Interviewer: The target is an actin-depolymerizing factor 5-like protein from Haliotis, possibly a single domain of it: MPITIKIEEECFQAHASQAAGNAQWTVYRITNDNRIVMESQKARCFSVEDTIGMAGDSINAKVKSLWHQLVHSLPDEDGRYVMFDYVKLQKDATWSRACSFVFWLPKEANPESKSIYTAGKDTFKAALNTS

The starting binder is this nanobody: EVQLQASGGGFVQPGGSLRLSCAASGSISGYNYMGWFRQAPGKEREFVSAINIRDSSISYYADSVKGRFTISRDNSKNTVYLQMNSLRAEDTATYYCAPFKLTSDNWEIPYWGQGTQVTVSS

Modelled complex:
């Protein structure tokens, strides 16, 4: 029997705001009644425009620092979805914005959390990519 | 449509100096930087230096060249220069110049012209 998970409109609004450059990442949560909601956003603090004049190692260290901050903010016993913005070096020596869908499912999450976040993952990811 | 011509490359001994030129044959008003990049055989292209075309007091350098290279612009000739001092063997590369625009999504480089070869060897 398929699990029905509803995506609240606030998720698309949050995603659009992040795509416009207002957020560094957005964290989404599934409620007990199987709705995906926006939980939090981190305001944009590092973008492509900041890379000029920085050494590549410094840029990569900043990206790694942002990743560590995100991971430290996530729960140890529950799943989450995250859209994470960073910058990536291209082969032509330029930097471009990159955006990754993060499926957070820690080993300590209970079986219901693991089941519902796994079930919703592909549908939610697809819904954000088409919005 | 703009065409950029990089020139001034050559052979030089370690510790020597060389001055590269980049002349634009069209309008660059749609861009906010003129930049120098380089690529050694078997290596990926890397950023060297950039100058803001609206405010020539604003310039940037890769850490590997800071203190040794100076970028400058002659507004009357629409030309950008790269003065390279204290050259080292690792500076050996083909040097490219390109206009570009920084946006929130990427460094927008419209095209890569032909480069000029710099070889530092005893």
């Amino acid at each position: 029997m398929p699990i029905t998970i509803k995506i609240e409109e606030e998720c698309f609004q949050a995603h659009a705001s992040q795509a416009a450059g207002n957020a560094q990442w957005t964290v989404y949560r599934i409620t007990n009644d199987n709705r995906i909601v926006m939980e939090s956003q981190k305001a944009r603090c590092f973008s492509v425009e900041d890379t000029i004049g920085m050494a590549g190692d410094s840029i990569n260290a900043k990206v790694k620092s942002l990743w560590h901050q995100l991971v430290h903010s996530l729960p140890d016993e529950d799943g989450r979805y995250v859209m994470f913005d960073y910058v990536k070096l291209q082969k032509d020596a330029t930097w471009s914005r990159a955006c990754s869908f993060v499926f957070w499912l820690p080993k300590e999450a209970n079986p219901e959390s693991k089941s519902i976040y796994t079930a919703g993952k592909d549908t939610f990811k697809a819904a954000l990519n088409t919005s | 449509e703009v065409q950029l011509q990089a020139s001034g490359g050559g052979f030089v001994q370690p510790g020597g100096s060389l001055r590269l030129s980049c002349a634009a044959s069209g309008s660059i008003s749609g861009y906010n930087y003129m930049g120098w990049f380089r690529q050694a055989p078997g290596k990926e292209r890397e950023f060297v230096s950039a100058i803001n075309i609206r405010d020539s007091s604003i310039s940037y350098y890769a850490d590997s060249v800071k203190g040794r290279f100076t970028i400058s612009r002659d507004n009357s000739k629409n030309t950008v220069y790269l003065q390279m001092n204290s050259l080292r063997a690792e500076d050996t590369a083909t040097y490219y110049c390109a206009p570009f625009k920084l946006t929130s999504d990427n460094w927008e480089i419209p095209y890569w012209g032909q480069g000029t070869q710099v070889t530092v060897s005893s």

How does it sit on the target?

Designer: Both the structures and the changes in binding come from a computational model, with nothing measured. Numbering runs sequentially along each chain, not by an antibody scheme.

The binder's Tyr33, Tyr60, Phe100, Leu102 and Trp107 gather around Ile52 in a target loop. CDR3 also runs along a target strand: Trp107 pairs backbones with target Trp95, Asp105 makes a backbone hydrogen bond and a salt bridge with target Arg97, and Ile109 rests against target Thr94. Framework residues Phe37, Arg45 and Trp112 cover the target's Asp92 and Ala93.

Interviewer: What does Ile109Leu in CDR3 do?

Designer: It ranks far lower than the start, which remains our template, the design we build on. Isoleucine lies against target Thr94, whereas with leucine the binder has no reliable placement. The two are equal in size, so the position of the branch may matter.

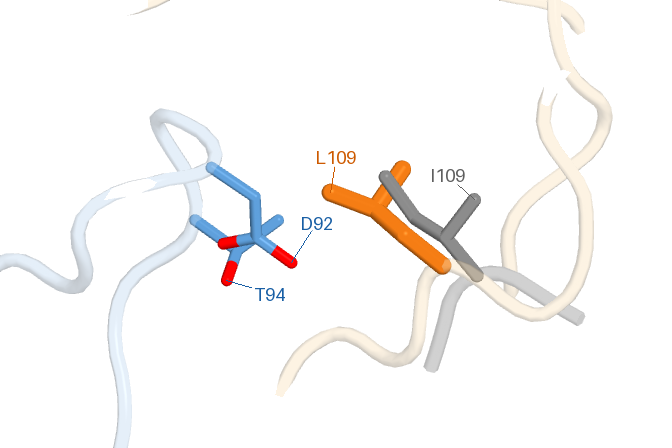
Ile109Leu is overlaid on the earlier pose near target Asp92 and Thr94, with the old side chain gray, the new one orange and target residues blue. Here and below, any dashes link polar atoms that lie close in one sampled model; the text goes by what most predictions agree on, which may be fewer bonds.

Interviewer: And Trp107Leu, in the same loop?

Designer: The modelled interaction gets much weaker. Besides pairing backbones, tryptophan hydrogen-bonds to target Thr51 and presses against Ile52, Thr94 and Trp95. The leucine variant yields no trustworthy pose. Leucine is hydrophobic too, but probably cannot replace the broad ring and its hydrogen-bond donor.

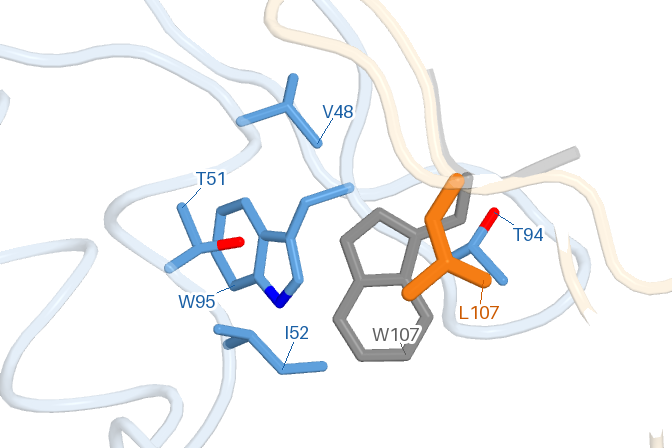
Trp107Leu is shown with target Val48, Thr51, Ile52, Thr94 and Trp95.

Interviewer: How does Ile109Val fare?

Designer: It scores above the start and becomes the template. Valine only grazes target Thr94, where isoleucine sat snugly, while binder Asp105 gains packing against target Arg97. Unlike leucine, valine keeps isoleucine's branch next to the backbone. That shape favors an extended chain, and the smaller size may let the loop settle.

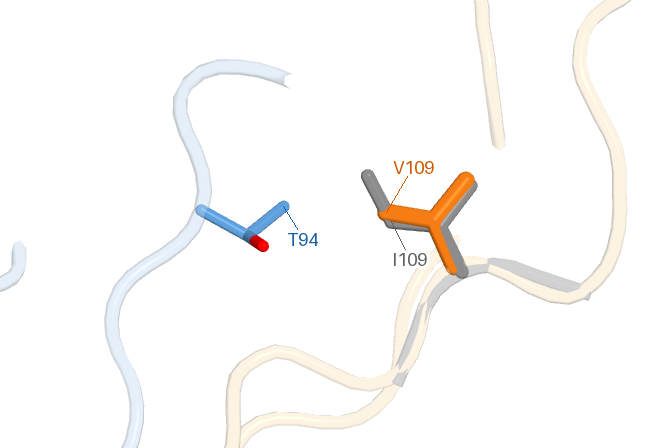
Ile109Val appears beside target Thr94.

Interviewer: What about Trp107Arg?

Designer: That swap is predicted to weaken binding greatly, so tryptophan stays. Its contacts with the target's Thr51, Ile52 and strand give way to an uncertain pose. Arginine can donate hydrogen bonds, but a flexible, charged chain seems a poor substitute for a rigid aromatic surface.

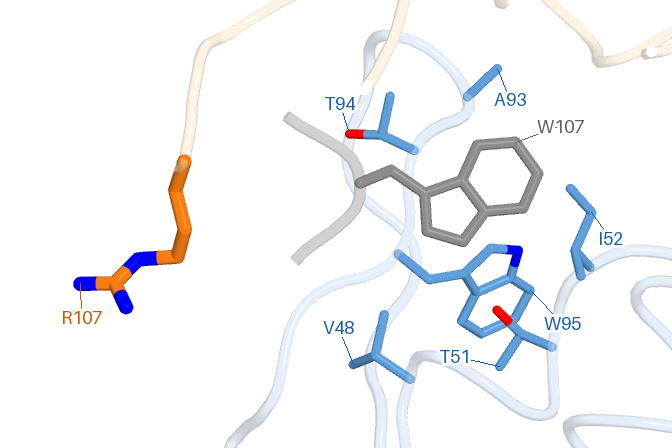
Trp107Arg is superimposed on the earlier pose among target Thr51, Ile52, Thr94 and Trp95.

Interviewer: What happens next door, with Glu108Lys?

Designer: The variant scores far below the template. Glu108 has no consistent target contact, and the lysine version cannot be placed with confidence, so contacts don't explain the loss. Reversing the charge might disturb the shape of CDR3 or its wider electrostatics.

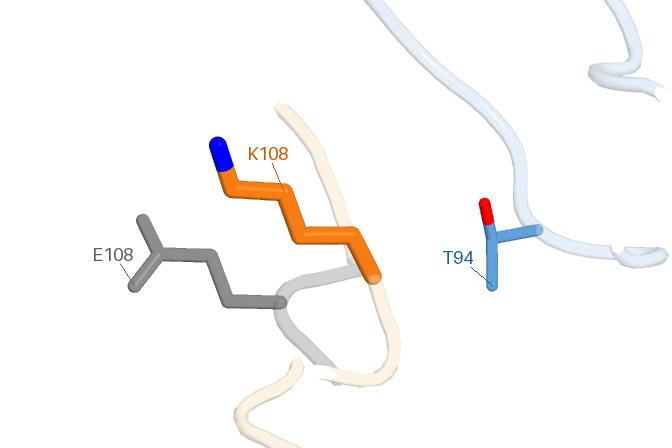
Glu108Lys is laid over the earlier pose near target Thr94.

Interviewer: And Ser104Thr, earlier in CDR3?

Designer: It ranks about level, and the template is unchanged. Serine brushes target Arg44, Ser47, Val48 and Glu49. Threonine, with its extra methyl group, settles against the helical Glu49, but that brings no evident benefit.

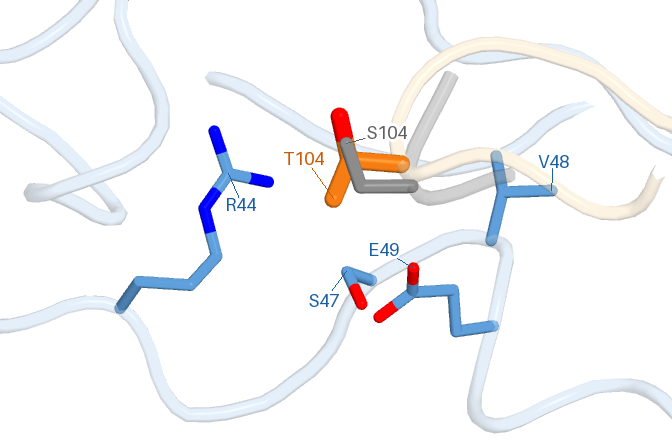
Ser104Thr is drawn with target Arg44, Ser47, Val48 and Glu49.

Interviewer: What does Ser104Asn give?

Designer: The modelled interaction is essentially unchanged, so serine stays. Asparagine still skims target Val48 and Glu49, and trades the other faint contacts for Ala20 and Arg97. The position appears to tolerate modest, neutral side chains.

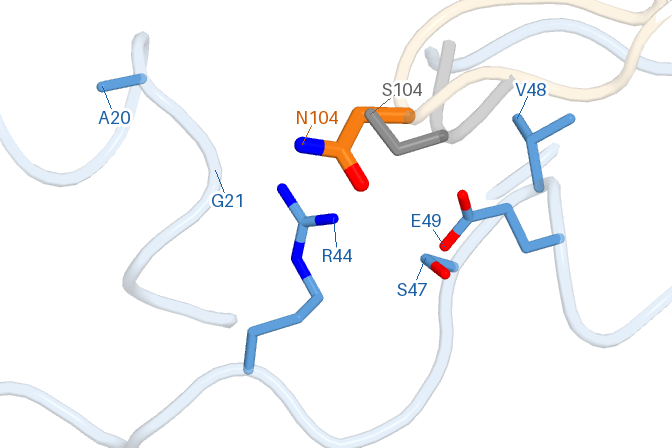
Ser104Asn is shown among target Ala20, Gly21, Arg44, Ser47, Val48 and Glu49.

Interviewer: How about Asn106Thr/Trp107Arg together?

Designer: The modelled interface deteriorates sharply, and neither swap is kept. In the template, Asn106 hydrogen-bonds to target Ser96, while Trp107 bridges that strand and target Ile52. The variant has no dependable pose. Trp107Arg alone already ranks far lower, so this says little about threonine.

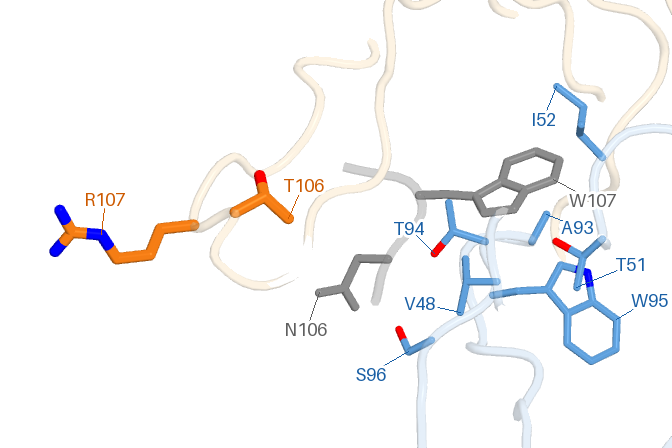
Asn106Thr/Trp107Arg is overlaid on the earlier pose by target Thr51, Ile52, Trp95 and Ser96.

Interviewer: And Ser104Asp?

Designer: It ranks far lower than the template. In place of serine's light touches come hydrogen bonds involving backbone atoms with target Arg44 and Val48, but the carboxylate lies close to target Glu49. Binder Arg45 also loses its packing against target Asp92. Since the similarly sized, neutral asparagine is tolerated, repulsion between like charges is the likely cause.

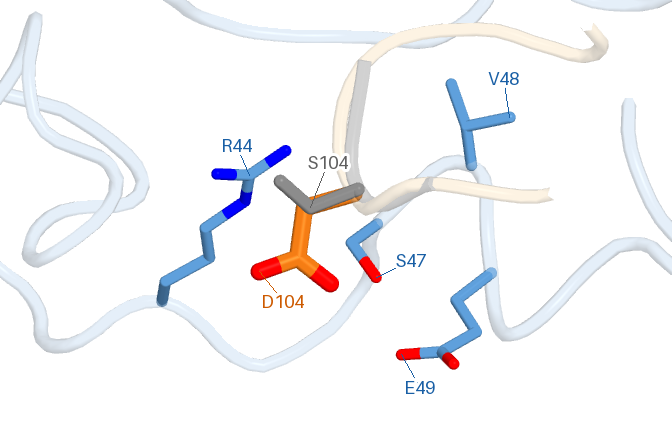
Ser104Asp appears with target Arg44, Ser47, Val48 and Glu49.

Interviewer: What comes of Leu102Phe/Ser104Ala?

Designer: This CDR3 pair is predicted to strengthen binding, and both join Val109 in the template. Phenylalanine meets the same target residues as leucine, Val48, Glu49 and Ile52, perhaps covering them more fully. Alanine lightly touches target Ala19, Ala20, Gly21, Val48 and Arg97, while binder Asp105 loses its packing against Arg97. Neither swap appears alone, so the credit cannot be divided.

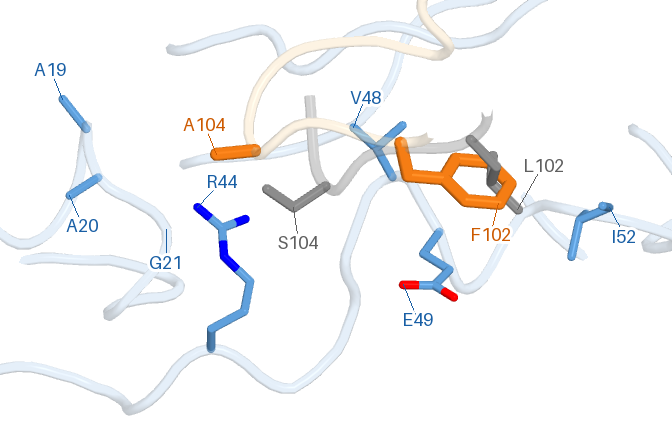
Leu102Phe/Ser104Ala is shown with target Ala19, Ala20, Val48, Glu49 and Ile52.

Interviewer: Where does Tyr33Asn/Asn106Ser land?

Designer: It scores far below the template. Tyr33 in CDR1 normally leans on target Ile52, and Asn106 hydrogen-bonds to target Ser96. With both shortened, the binder's position becomes uncertain. Losing the aromatic cover, the polar reach or both could be responsible.

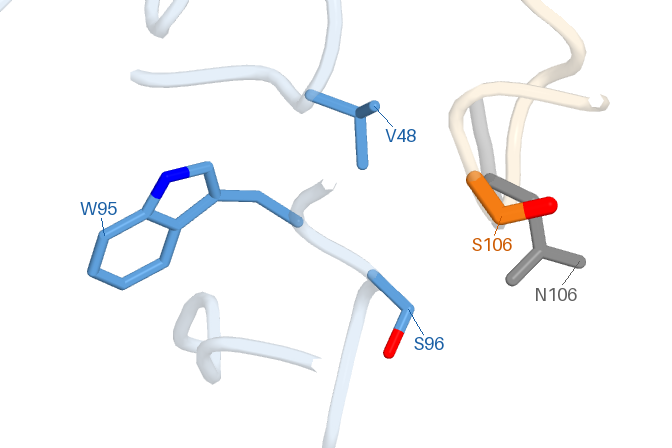
The Asn106Ser swap is drawn near target Val48, Trp95 and Ser96.

Interviewer: What about Ala50Ser in CDR2?

Designer: The modelled interaction gets much weaker, so alanine remains. Either residue only just reaches target Ile52, and the contacts offer no explanation. A hydroxyl may be costly to accommodate beside that hydrophobic cluster.

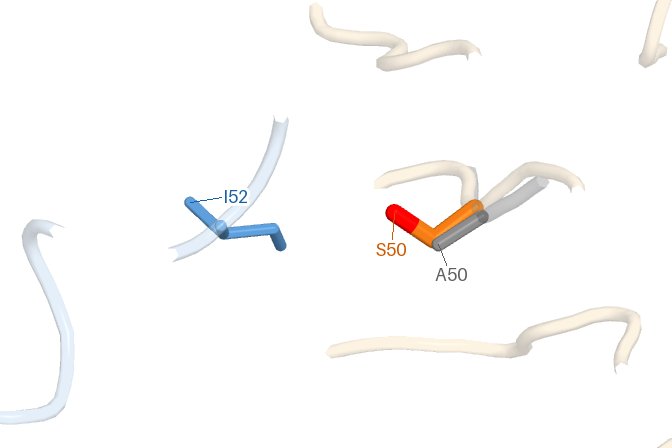
Ala50Ser appears beside target Ile52.

Interviewer: And Asp105Gln, back in CDR3?

Designer: The modelled interface improves, making this the template. Glutamine keeps the backbone pairing with target Arg97, replaces the salt bridge with a hydrogen bond, and adds a hydrogen bond to the backbone of target Ala19. Binder Ala104 now nestles against target Ala20, and binder Asn106 exchanges its hydrogen bond to target Ser96 for packing. The longer, neutral amide seems to link the target's strand and helix, outweighing the lost charge pair.

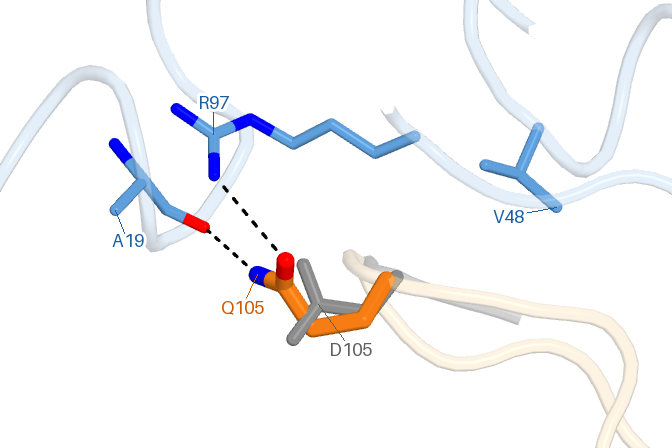
Asp105Gln is shown with target Ala19, Val48 and Arg97.

Interviewer: How does Trp107Arg behave on this template?

Designer: It ranks far lower here too. Tryptophan still engages target Thr51, Ile52, Thr94 and Trp95, and with arginine no convincing pose emerges. The neighboring changes apparently cannot make up for the missing ring.

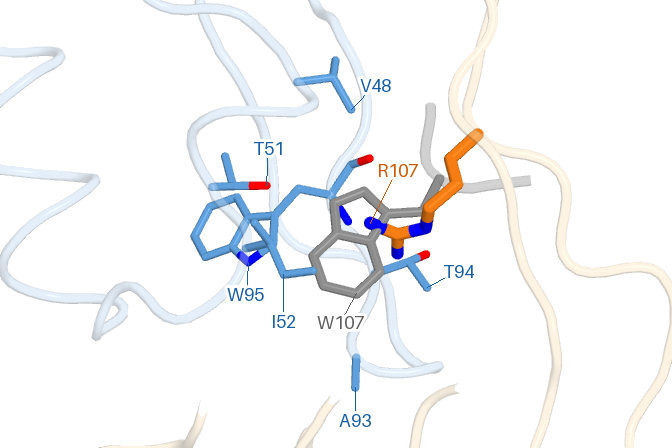
Trp107Arg is laid over the earlier pose with target Thr51, Ile52, Thr94 and Trp95.

Interviewer: And Glu108Lys on this template?

Designer: Again it is predicted to weaken binding greatly. Glutamate has no steady partner on the target, yet lysine leaves the placement unresolved. The effect may be indirect, as the contacts reveal no cause.

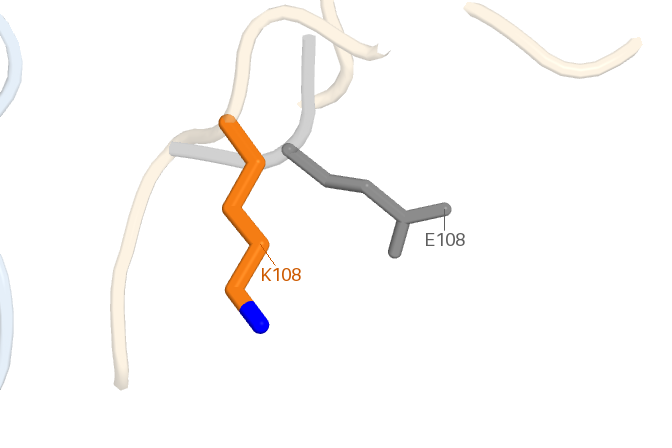
Glu108Lys is superimposed on the earlier pose, with no target residue near enough to draw.

Interviewer: Which design comes out best overall?

Designer: The one carrying Leu102Phe/Ser104Ala/Asp105Gln/Ile109Val. It ranks far higher than the start, and its interface is predicted with confidence. Its sequence is: EVQLQASGGGFVQPGGSLRLSCAASGSISGYNYMGWFRQAPGKEREFVSAINIRDSSISYYADSVKGRFTISRDNSKNTVYLQMNSLRAEDTATYYCAPFKFTAQNWEVPYWGQGTQVTVSS

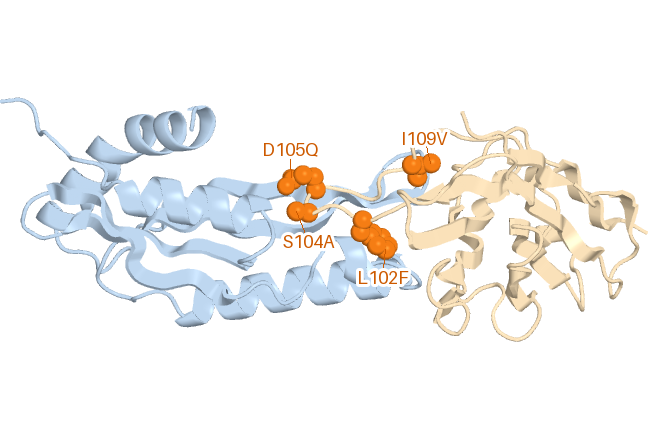
The whole final complex shows the target in pale blue and the binder in pale orange, with side chains that differ from the start as orange spheres.

Interviewer: So what does this target want from a binder?

Designer: The predictions favor aromatic cover around target Ile52, supplied by binder Tyr33, Tyr60, Phe100, Phe102 and Trp107, with the tryptophan also gripping the target strand. Framework Phe37, Arg45 and Trp112 cover target Asp92 and Ala93, though no variant tests them. In CDR3, the predictions prefer glutamine at 105, spanning target Arg97 and Ala19, and the small, beta-branched valine at 109. Position 104 suits a compact, neutral residue, although alanine there and Phe102 are supported only as a pair.

They disfavor leucine or arginine at binder position 107, leucine at 109, and a negative charge at 104 beside target Glu49, as well as shortening Tyr33 and Asn106 together. They also favor keeping binder Ala50 and Glu108, where serine and lysine respectively rank far lower despite how little the original residues touch the target.